# A nanobody against dihydropteroate synthase

A proline in a surface loop, next to an aspartate and just beyond a pair of lysines, marked the binding site on the target, the bacterial folate-pathway enzyme dihydropteroate synthase. All structures and binding outcomes described here were computed rather than measured.

Target sequence: MTLKVMGIVNVTPDSFSDGGKFLDVNAAISHGLQLLEDGADILDIGGESTRPGAQSVSESDELARVLPVIEGILKKRPDAIISIDTTKSEVAAQALELGASIVNDVSAGTFDPRIMEVSANHGAELVLMHMQGTPRTMQKSPSYEDVVEEVFGFLSARAQAAEDAGVRRENIILDPGIGFGKKLEHNLLLIKNLSRLSDRYQVLLGVSRKSFIGELTGQKVDKRLAGTLATLPFAVGSRVSIVRVHDVRETVDFLKVFEALS

Starting nanobody: EVQLVESGGGLVQAGGSLRLSCAASGFTVSDYAMGWYRQAPGKQRVVVASINNYGIALYPDSVKGRFTISRDNAKNTVYLQMNSLKPEDTAVYYCAKINRRISDRDHWGQGTQVTVSS

Modelled complex:
């Protein structure tokens, strides 16, 4: 089993500006195509930020951001495997109709439960992530009695809800939501226990450049590559299916050498 | 076993037309995305048309308005209608079953030669 690399495409004006305050669609398309050239197995395309403190985006604005980027990528790479990062069932449905094949929902279907039926009806793979609170509020005072039991119990329940809605078990991917309403200790415990999830479901791990790396190393976000790469042997050993990263070429090169020496 | 068999290639004068066919077996073409690719001498294989299972067709600008992808579900066959052919359209053309799932493999035909003389 080979660990798959998911490359991040944040389709927002903050990430891709046209020289003003508006989204540069062509720059976002070019970035996605570059990640595929760098070796990404999957592109994760989102039009609404999930960073701590992020504000929500309307359904119509989200569609206007992501659909042109998906179309532009598929015109040149119709074989691209595209994940739509959204909590809204209508955004998921239109992205899937256009050619996406994975729905990545940071709310695990709690914001819009219809997303599970949409995913099932399209035969899509569905990523269900744990988050305490919302992106706007999640880092203000995260607390748990037993973070591993609470997160894994939540994900198991959401997986059952997806199965009940018609999503096949092999299409369910669980994400512990590193950095989504969690302190350093919580993140470390979840990472150390990933095999409990991977024994039952595919697992996605998103640790790239996250603040827990900065807490451990003292490094700013743009200097967290080494810390990000340090998690990869553990992810492989825990039978993680997908890693979600910014630095695709470096991740792919690391994995090629790591697997050759294993 | 998935098989894709292309036909309809040949020599044609600039400005002319050709219709390529791709007979598929081992799967139902309407359940998957299908594509036509070409590889010119000394160049990489590139897409010239795709059609998804919902019938949405996409074309790069270099062929848009000249090429049309279609399918006949009853015959399990995909077509590429090529009009207003130019010498730069000279290539080997391949039909492909496009895989958009993590675990599956792409499937390709053997290719058919299209030569456009000036």
């Amino acid at each position: 089993m080979t660990l798959k690399v998911m490359g991040i495409v944040n389709v927002t004006p903050d990430s891709f500006s046209d020289g003003g305050k508006f989204l540069d669609v062509n720059a976002a398309i070019s970035h996605g195509l570059q990640l595929l050239e760098d070796g990404a197995d999957i592109l994760d395309i989102g039009g609404e930020s999930t960073r701590p403190g992020a504000q929500s985006v309307s359904e119509s604005d989200e569609l206007a951001r992501v659909l042109p980027v998906i179309e532009g990528i598929l015109k040149k790479r119709p074989d691209a495997i595209i994940s739509i990062d959204t909590t809204k069932s209508e955004v998921a449905a239109q992205a899937l109709e256009l050619g996406a094949s994975i729905v990545n929902d940071v709310s695990a279907g709690t914001f819009d439960p219809r997303i599970m039926e949409v995913s099932a009806n399209h035969g899509a793979e569905l990523v269900l992530m744990h988050m305490q609170g919302t992106p706007r509020t999640m880092q203000k005072s995260p607390s748990y009695e037993d973070v591993v039991e609470e997160v894994f119990g939540f994900l198991s329940a959401r997986a059952q809800a997806a199965e009940d809605a018609g999503v096949r078990r092999e299409n369910i991917i669980l994400d512990p939501g590193i950095g989504f309403g969690k302190k350093l200790e919580h993140n470390l415990l979840l990472i150390k226990n990933l095999s409990r999830l991977s024994d039952r479901y595919q697992v996605l791990l998103g640790v790239s450049r996250k603040s827990f790396i900065g807490e451990l190393t003292g490094q700013k976000v743009d200097k967290r590559l080494a810390g990000t790469l340090a998690t990869l042997p553990f992810a492989v050993g825990s039978r993680v299916s997908i890693v979600r990263v910014h630095d695709v070429r470096e991740t792919v090169d690391f994995l090629k050498v790591f697997e050759a020496l294993s | 076993e998935v098989q894709l068999v292309e036909s309809g290639g040949g020599l044609v004068q600039a400005g002319g037309s050709l219709r390529l066919s791709c007979a598929a077996s081992g799967f139902t073409v309407s359940d998957y995305a299908m594509g036509w690719y070409r590889q010119a001498p000394g160049k990489q294989r590139v897409v010239v048309a795709s059609i998804n299972n919902y019938g949405i067709a996409l074309y790069p600008d270099s062929v848009k308005g000249r090429f049309t992808i279609s399918r006949d579900n009853a015959k399990n066959t995909v077509y590429l209608q090529m009009n207003s052919l130019k010498p730069e359209d000279t290539a080997v053309y391949y039909c492909a079953k496009i895989n958009r799932r993590i675990s599956d493999r792409d499937h390709w035909g053997q290719g058919t030669q299209v030569t456009v003389s000036s």

Residues are numbered sequentially along each chain, not by an antibody scheme. In the starting model, the proline, target Pro78, lay against binder Val47 of the framework, Ser50 of the CDR2 loop and Ile98 of the CDR3 loop. Each variant carried two substitutions, so their individual effects could only be inferred.

## The loops flanking the proline

The variant with glycine in place of Asn52 and leucine in place of Arg100 was predicted to bind far less avidly than the starting design. Asn52 had hydrogen-bonded to the backbone of target Glu97 and Leu98, and Arg100 to that of target Pro78. Neither replacement could offer a side-chain hydrogen bond, perhaps explaining why no reliable binding arrangement emerged.

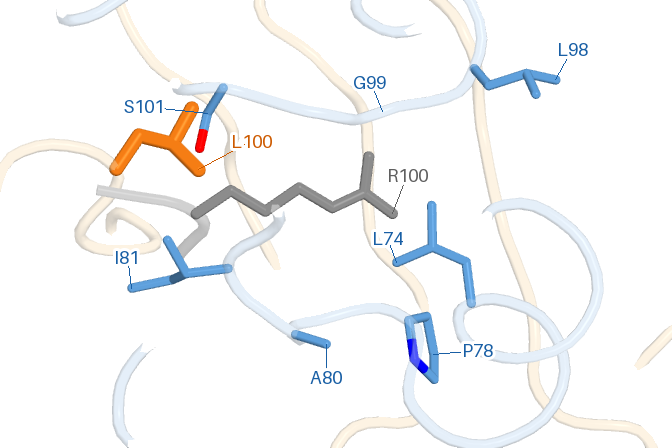
Leucine (orange) in place of binder Arg100 (gray), with target residues including Pro78, Ile81 and Ser101 in blue. Dashes in these pictures mark polar contacts in a single prediction; only those that persist from model to model count as bonds in the text.

With phenylalanine in place of Leu58 and glycine in place of Arg100, the modelled binder appeared to bind much less tightly than the starting design. The ring kept leucine's contacts with target Leu74 and Lys75 and exchanged Glu71 for Pro78. Glycine only grazed the surface, and the loss of arginine's hydrogen bonds to target Pro78 and Ser101 was a plausible cost.

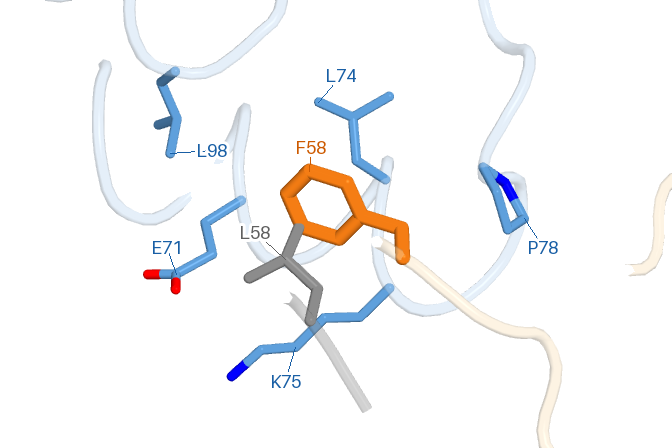
Phenylalanine in place of binder Leu58, beside target Leu74, Lys75 and Pro78.

For the variant with methionine in place of Arg100 and arginine in place of Ser103, the predicted strength of binding grew. The nanobody docked differently, and methionine traded arginine's hydrogen bonds for a largely hydrophobic patch that included target Ile42, Ile81 and Ile102. Where serine had made no lasting contact, Arg103 formed a salt bridge with target Asp41 and a hydrogen bond to the backbone of target Leu3. Either chemical match could have helped, and both substitutions were carried forward.

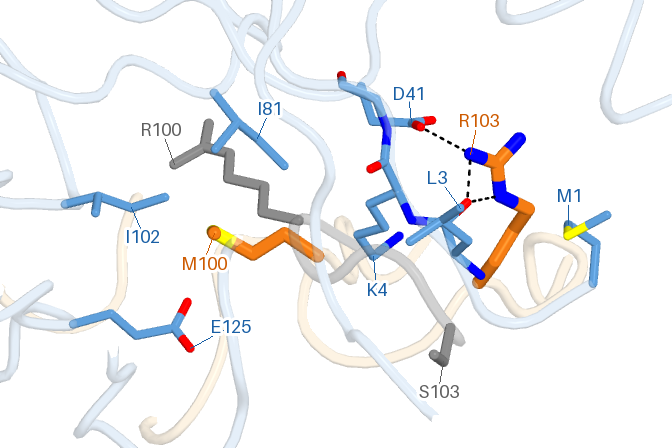
Methionine in place of binder Arg100 and arginine in place of Ser103 near target Leu3, Asp41 and Ile81, with the old binder overlaid on the new pose.

The variant with isoleucine in place of Leu58 and lysine in place of Arg101 was expected to bind far less strongly than this new best design. Isoleucine touched target Leu74 and Pro78 just as leucine had, but lysine lost arginine's contact with target Glu170 and found no steady partner. Binder Ile98 also left target Ile81. These modest changes did not fully explain so large a decline.

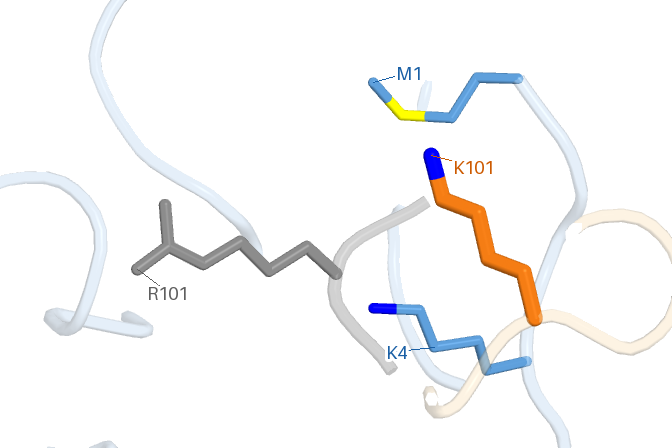
Lysine in place of binder Arg101, shown with target Met1 and Lys4 and the old binder overlaid on the new pose.

## CDR2 and the tip of CDR3

With asparagine in place of Tyr54 and valine in place of Ile102, the binder outperformed the best design so far in predicted binding. Asparagine stayed against target His122 but gave up tyrosine's hydrogen bonds to the backbone of target Leu96 and Ala100. Whereas isoleucine had only brushed target Lys4, valine rested against target Gly39 and hydrogen-bonded through its own backbone to target Asp41.

Elsewhere, binder Arg101 gained a hydrogen bond to the target Leu3 backbone and binder Asp61 met target Lys75, although binder Asn53 and Met100 lost contacts. The smaller valine may have let CDR3 settle more closely, but its effect was not isolated. Both substitutions were kept.

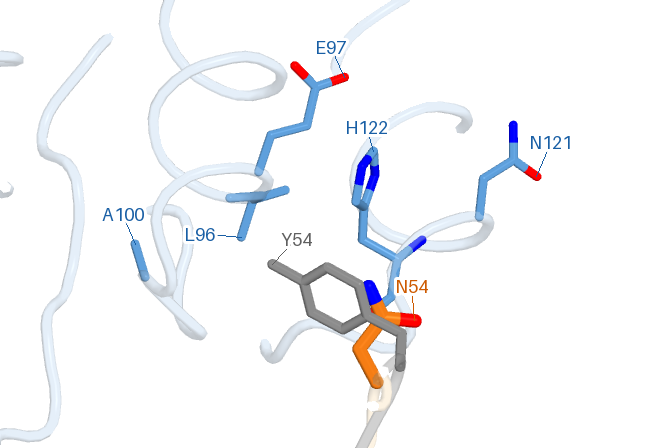
Asparagine in place of binder Tyr54, near target Leu96, Ala100 and His122.

The binder carrying tyrosine in place of Leu58 and isoleucine in place of Val102 fell far short of the best design so far in computed binding. Tyrosine kept leucine's partners, added target Lys75 and Leu98, and hydrogen-bonded to the latter's backbone. However, the nanobody shifted, and position 102 exchanged target Gly39 and Asp41 for Ile42. Extra contacts in CDR2 apparently did not make up for a displaced CDR3.

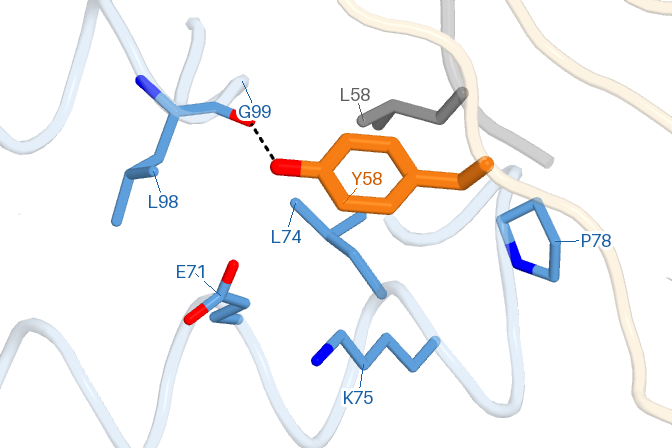
Tyrosine in place of binder Leu58, among target Leu74, Lys75, Pro78 and Leu98.

## CDR3 and the ends of the target chain

The variant with lysine in place of Arg101 and isoleucine in place of Val102 was predicted to bind far less avidly than the best design so far. Arg101 had linked both ends of the target chain, lying against Thr2 and Lys4, hydrogen-bonding to the Leu3 backbone and forming a salt bridge with Glu259. In the shifted complex, both new residues merely skimmed target Lys4. Lysine preserved the charge but lacked the broad guanidinium group that can engage several partners at once.

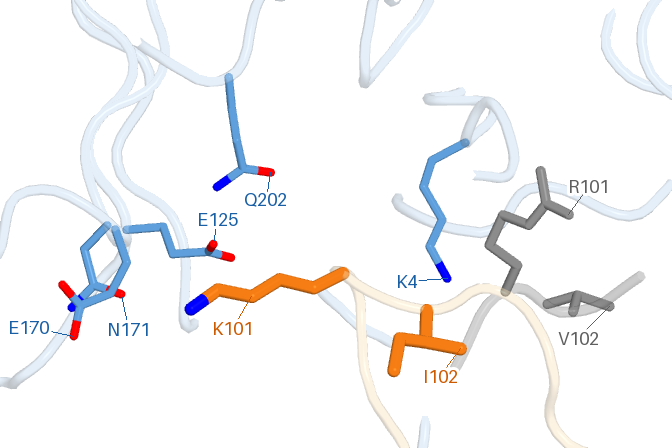
Lysine in place of binder Arg101 and isoleucine in place of Val102 near target Lys4 and Glu125, with the old binder overlaid on the new pose.

With arginine in place of Ile98 and tryptophan in place of Arg101, the modelled binder appeared to bind much less tightly. Arg98 formed a salt bridge with target Asp79, where isoleucine had contacted both Asp79 and Ile81. Tryptophan lay against target Glu125, abandoning the Arg101 network, and binder Val102 and Arg103 lost hydrogen bonds as the nanobody moved. The new charge pair seemed poor compensation.

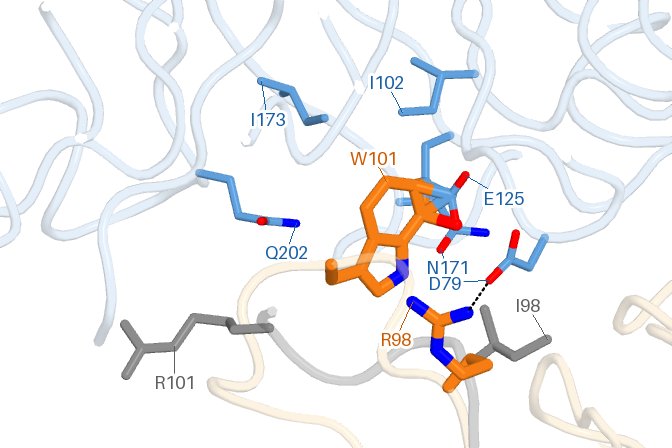
Arginine in place of binder Ile98 and tryptophan in place of Arg101 near target Asp79 and Glu125, with the old binder overlaid on the new pose.

For the variant with tyrosine in place of Leu58 and lysine in place of Arg101, the predicted strength of binding shrank sharply. The nanobody could not be placed reliably, so no new contacts could be assigned. Disturbing both leucine's fit against target Leu74 and Pro78 and arginine's polar network may have loosened two parts of the interface at once.

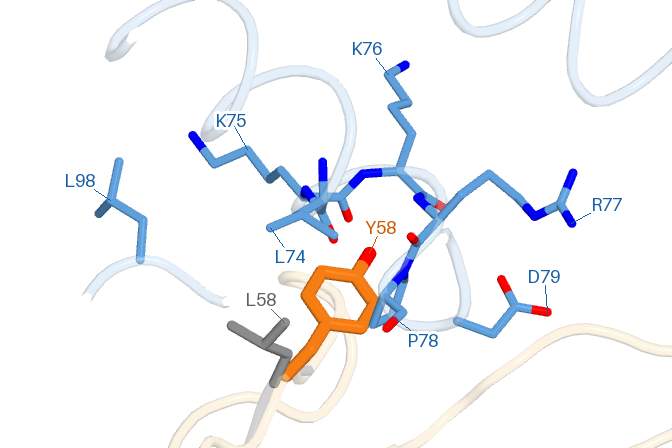
Tyrosine in place of binder Leu58 near target Leu74 and Pro78, with the variant overlaid on the earlier pose.

The variant with lysine in place of both Met100 and Arg101 was expected to bind far less strongly than the best design so far. Met100 by then had no steady contact, whereas Lys100 hydrogen-bonded to target Pro78, Ala80 and Ser101. Lys101 left the chain ends for target Gly123, Glu125 and Asn171. These contacts recalled those of the starting design, suggesting a slide toward a less favorable arrangement.

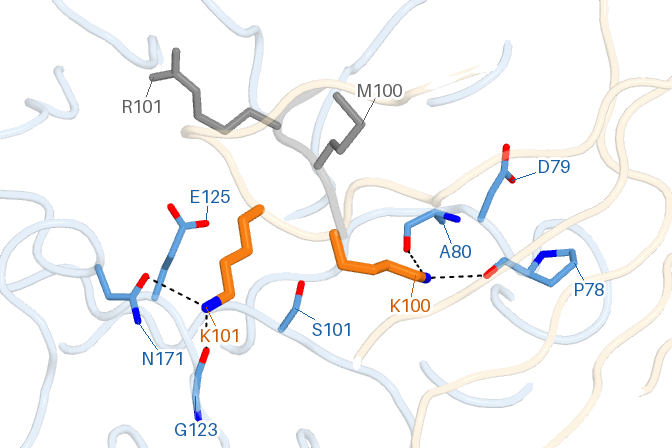
Lysines in place of binder Met100 and Arg101 near target Pro78, Ser101 and Asn171, with the old binder overlaid on the new pose.

With valine in place of Ala33 and lysine in place of Met100, the binder greatly underperformed the best design so far in predicted binding. Position 33, in CDR1, had no lasting target contact before or after. Lys100 again acquired bonds to target Pro78, Ala80 and Ser101, and the nanobody docked differently. Lysine may have drawn CDR3 out of position, though an indirect effect of valine remained possible.

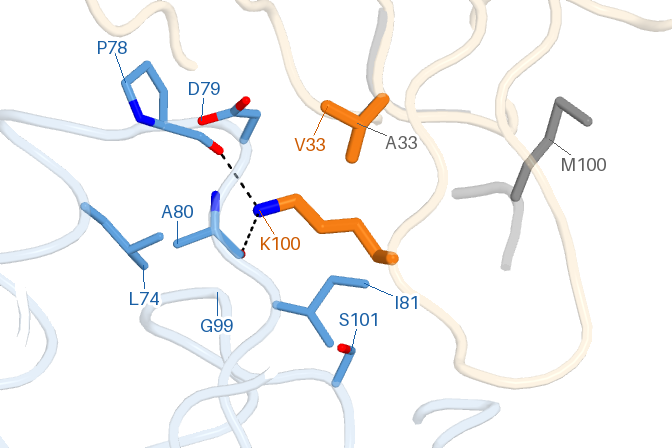
Valine in place of binder Ala33 and lysine in place of Met100, shown with target Pro78, Ala80 and Ser101 and the old binder overlaid on the new pose.

The binder carrying lysine in place of Arg101 and asparagine in place of Arg103 trailed far behind the best design so far in computed binding. Arg103 had formed salt bridges with target Asp41 and Glu259, bonded to the Leu3 backbone and lain along Leu255 and Lys256. The short, neutral asparagine retained none of this, while Lys101 ended up near target Arg168, a potentially repulsive pairing.

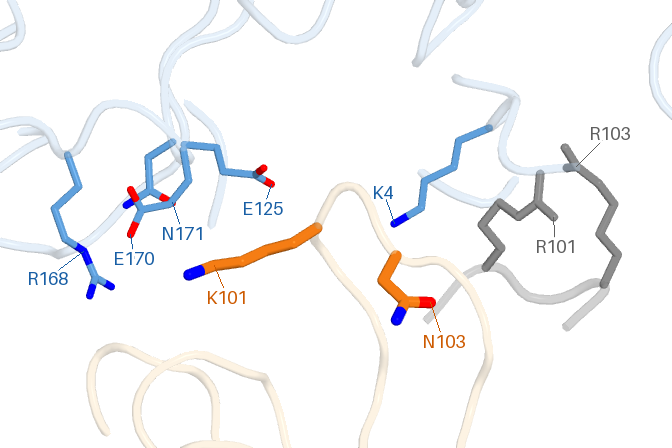
Lysine in place of binder Arg101 and asparagine in place of Arg103, shown with target Lys4 and Arg168 and the old binder overlaid on the new pose.

## Polar side chains of CDR2 and CDR3

The variant with glutamine in place of Ser50 and histidine in place of Asn53 was predicted to bind far less avidly than the best design so far. Ser50 had nestled against target Pro78 and hydrogen-bonded to its backbone, while Asn53 had scarcely reached target Gly123. No dependable complex emerged, so crowding of the proline by the longer glutamine was only a possible explanation.

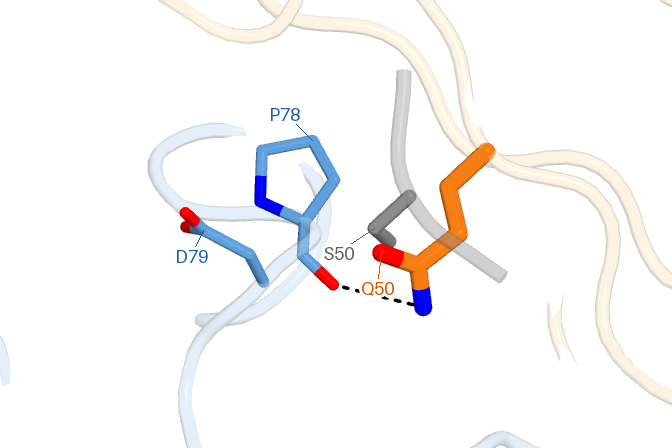
Glutamine in place of binder Ser50, beside target Pro78 and Asp79.

With lysine in place of both Arg103 and Arg105, the modelled binder appeared to bind much less tightly. Neither lysine held a steady contact, and in the shifted complex binder Arg101 and Val102 lost their bonds to target Glu259 and Asp41, respectively. Since Arg105 had only grazed target Asp79, loss of the Arg103 network was the likelier cause.

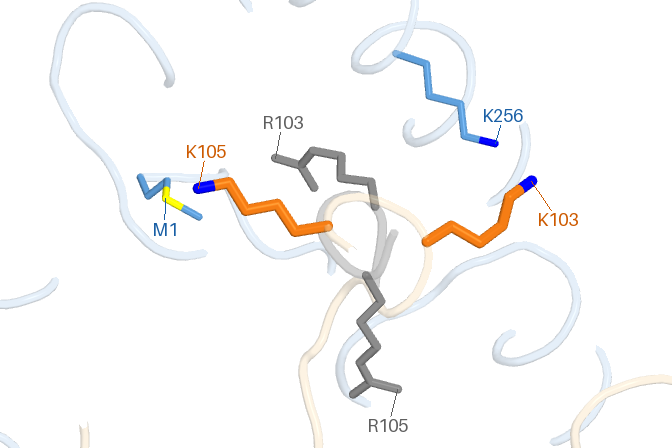
Lysines in place of binder Arg103 and Arg105, shown with target Met1 and Lys256 and the old binder overlaid on the new pose.

## The interface as a whole

The best design overall had a confidently predicted interface and carried asparagine in place of Tyr54, methionine in place of Arg100, valine in place of Ile102 and arginine in place of Ser103.

Final sequence: EVQLVESGGGLVQAGGSLRLSCAASGFTVSDYAMGWYRQAPGKQRVVVASINNNGIALYPDSVKGRFTISRDNAKNTVYLQMNSLKPEDTAVYYCAKINMRVRDRDHWGQGTQVTVSS

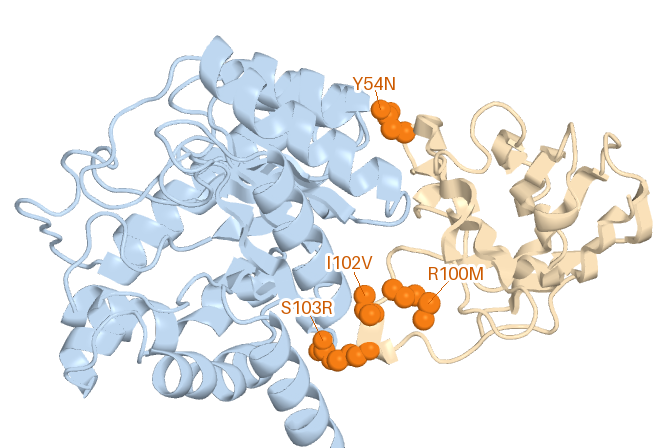
The final complex, with the target pale blue, the binder pale orange and side chains that differ from the start as orange spheres.

The predictions favored a binder that held two patches. Around target Pro78, they favored a small hydrogen-bonding serine at binder position 50 among the aliphatic Val47, Leu58 and Ile98, with binder Tyr37 bonding to target Asp79. At target Leu3, Asp41 and Glu259, they favored arginines at binder positions 101 and 103, able to engage both backbone and acidic groups, with a compact valine between them.

The choices to avoid, all judged from paired substitutions, were lysine for either of those arginines, an aromatic ring at position 58, a longer side chain at 50 and a positive charge at 100. Above all, the predictions favored keeping both patches seated over adding contacts that displaced the two arginines.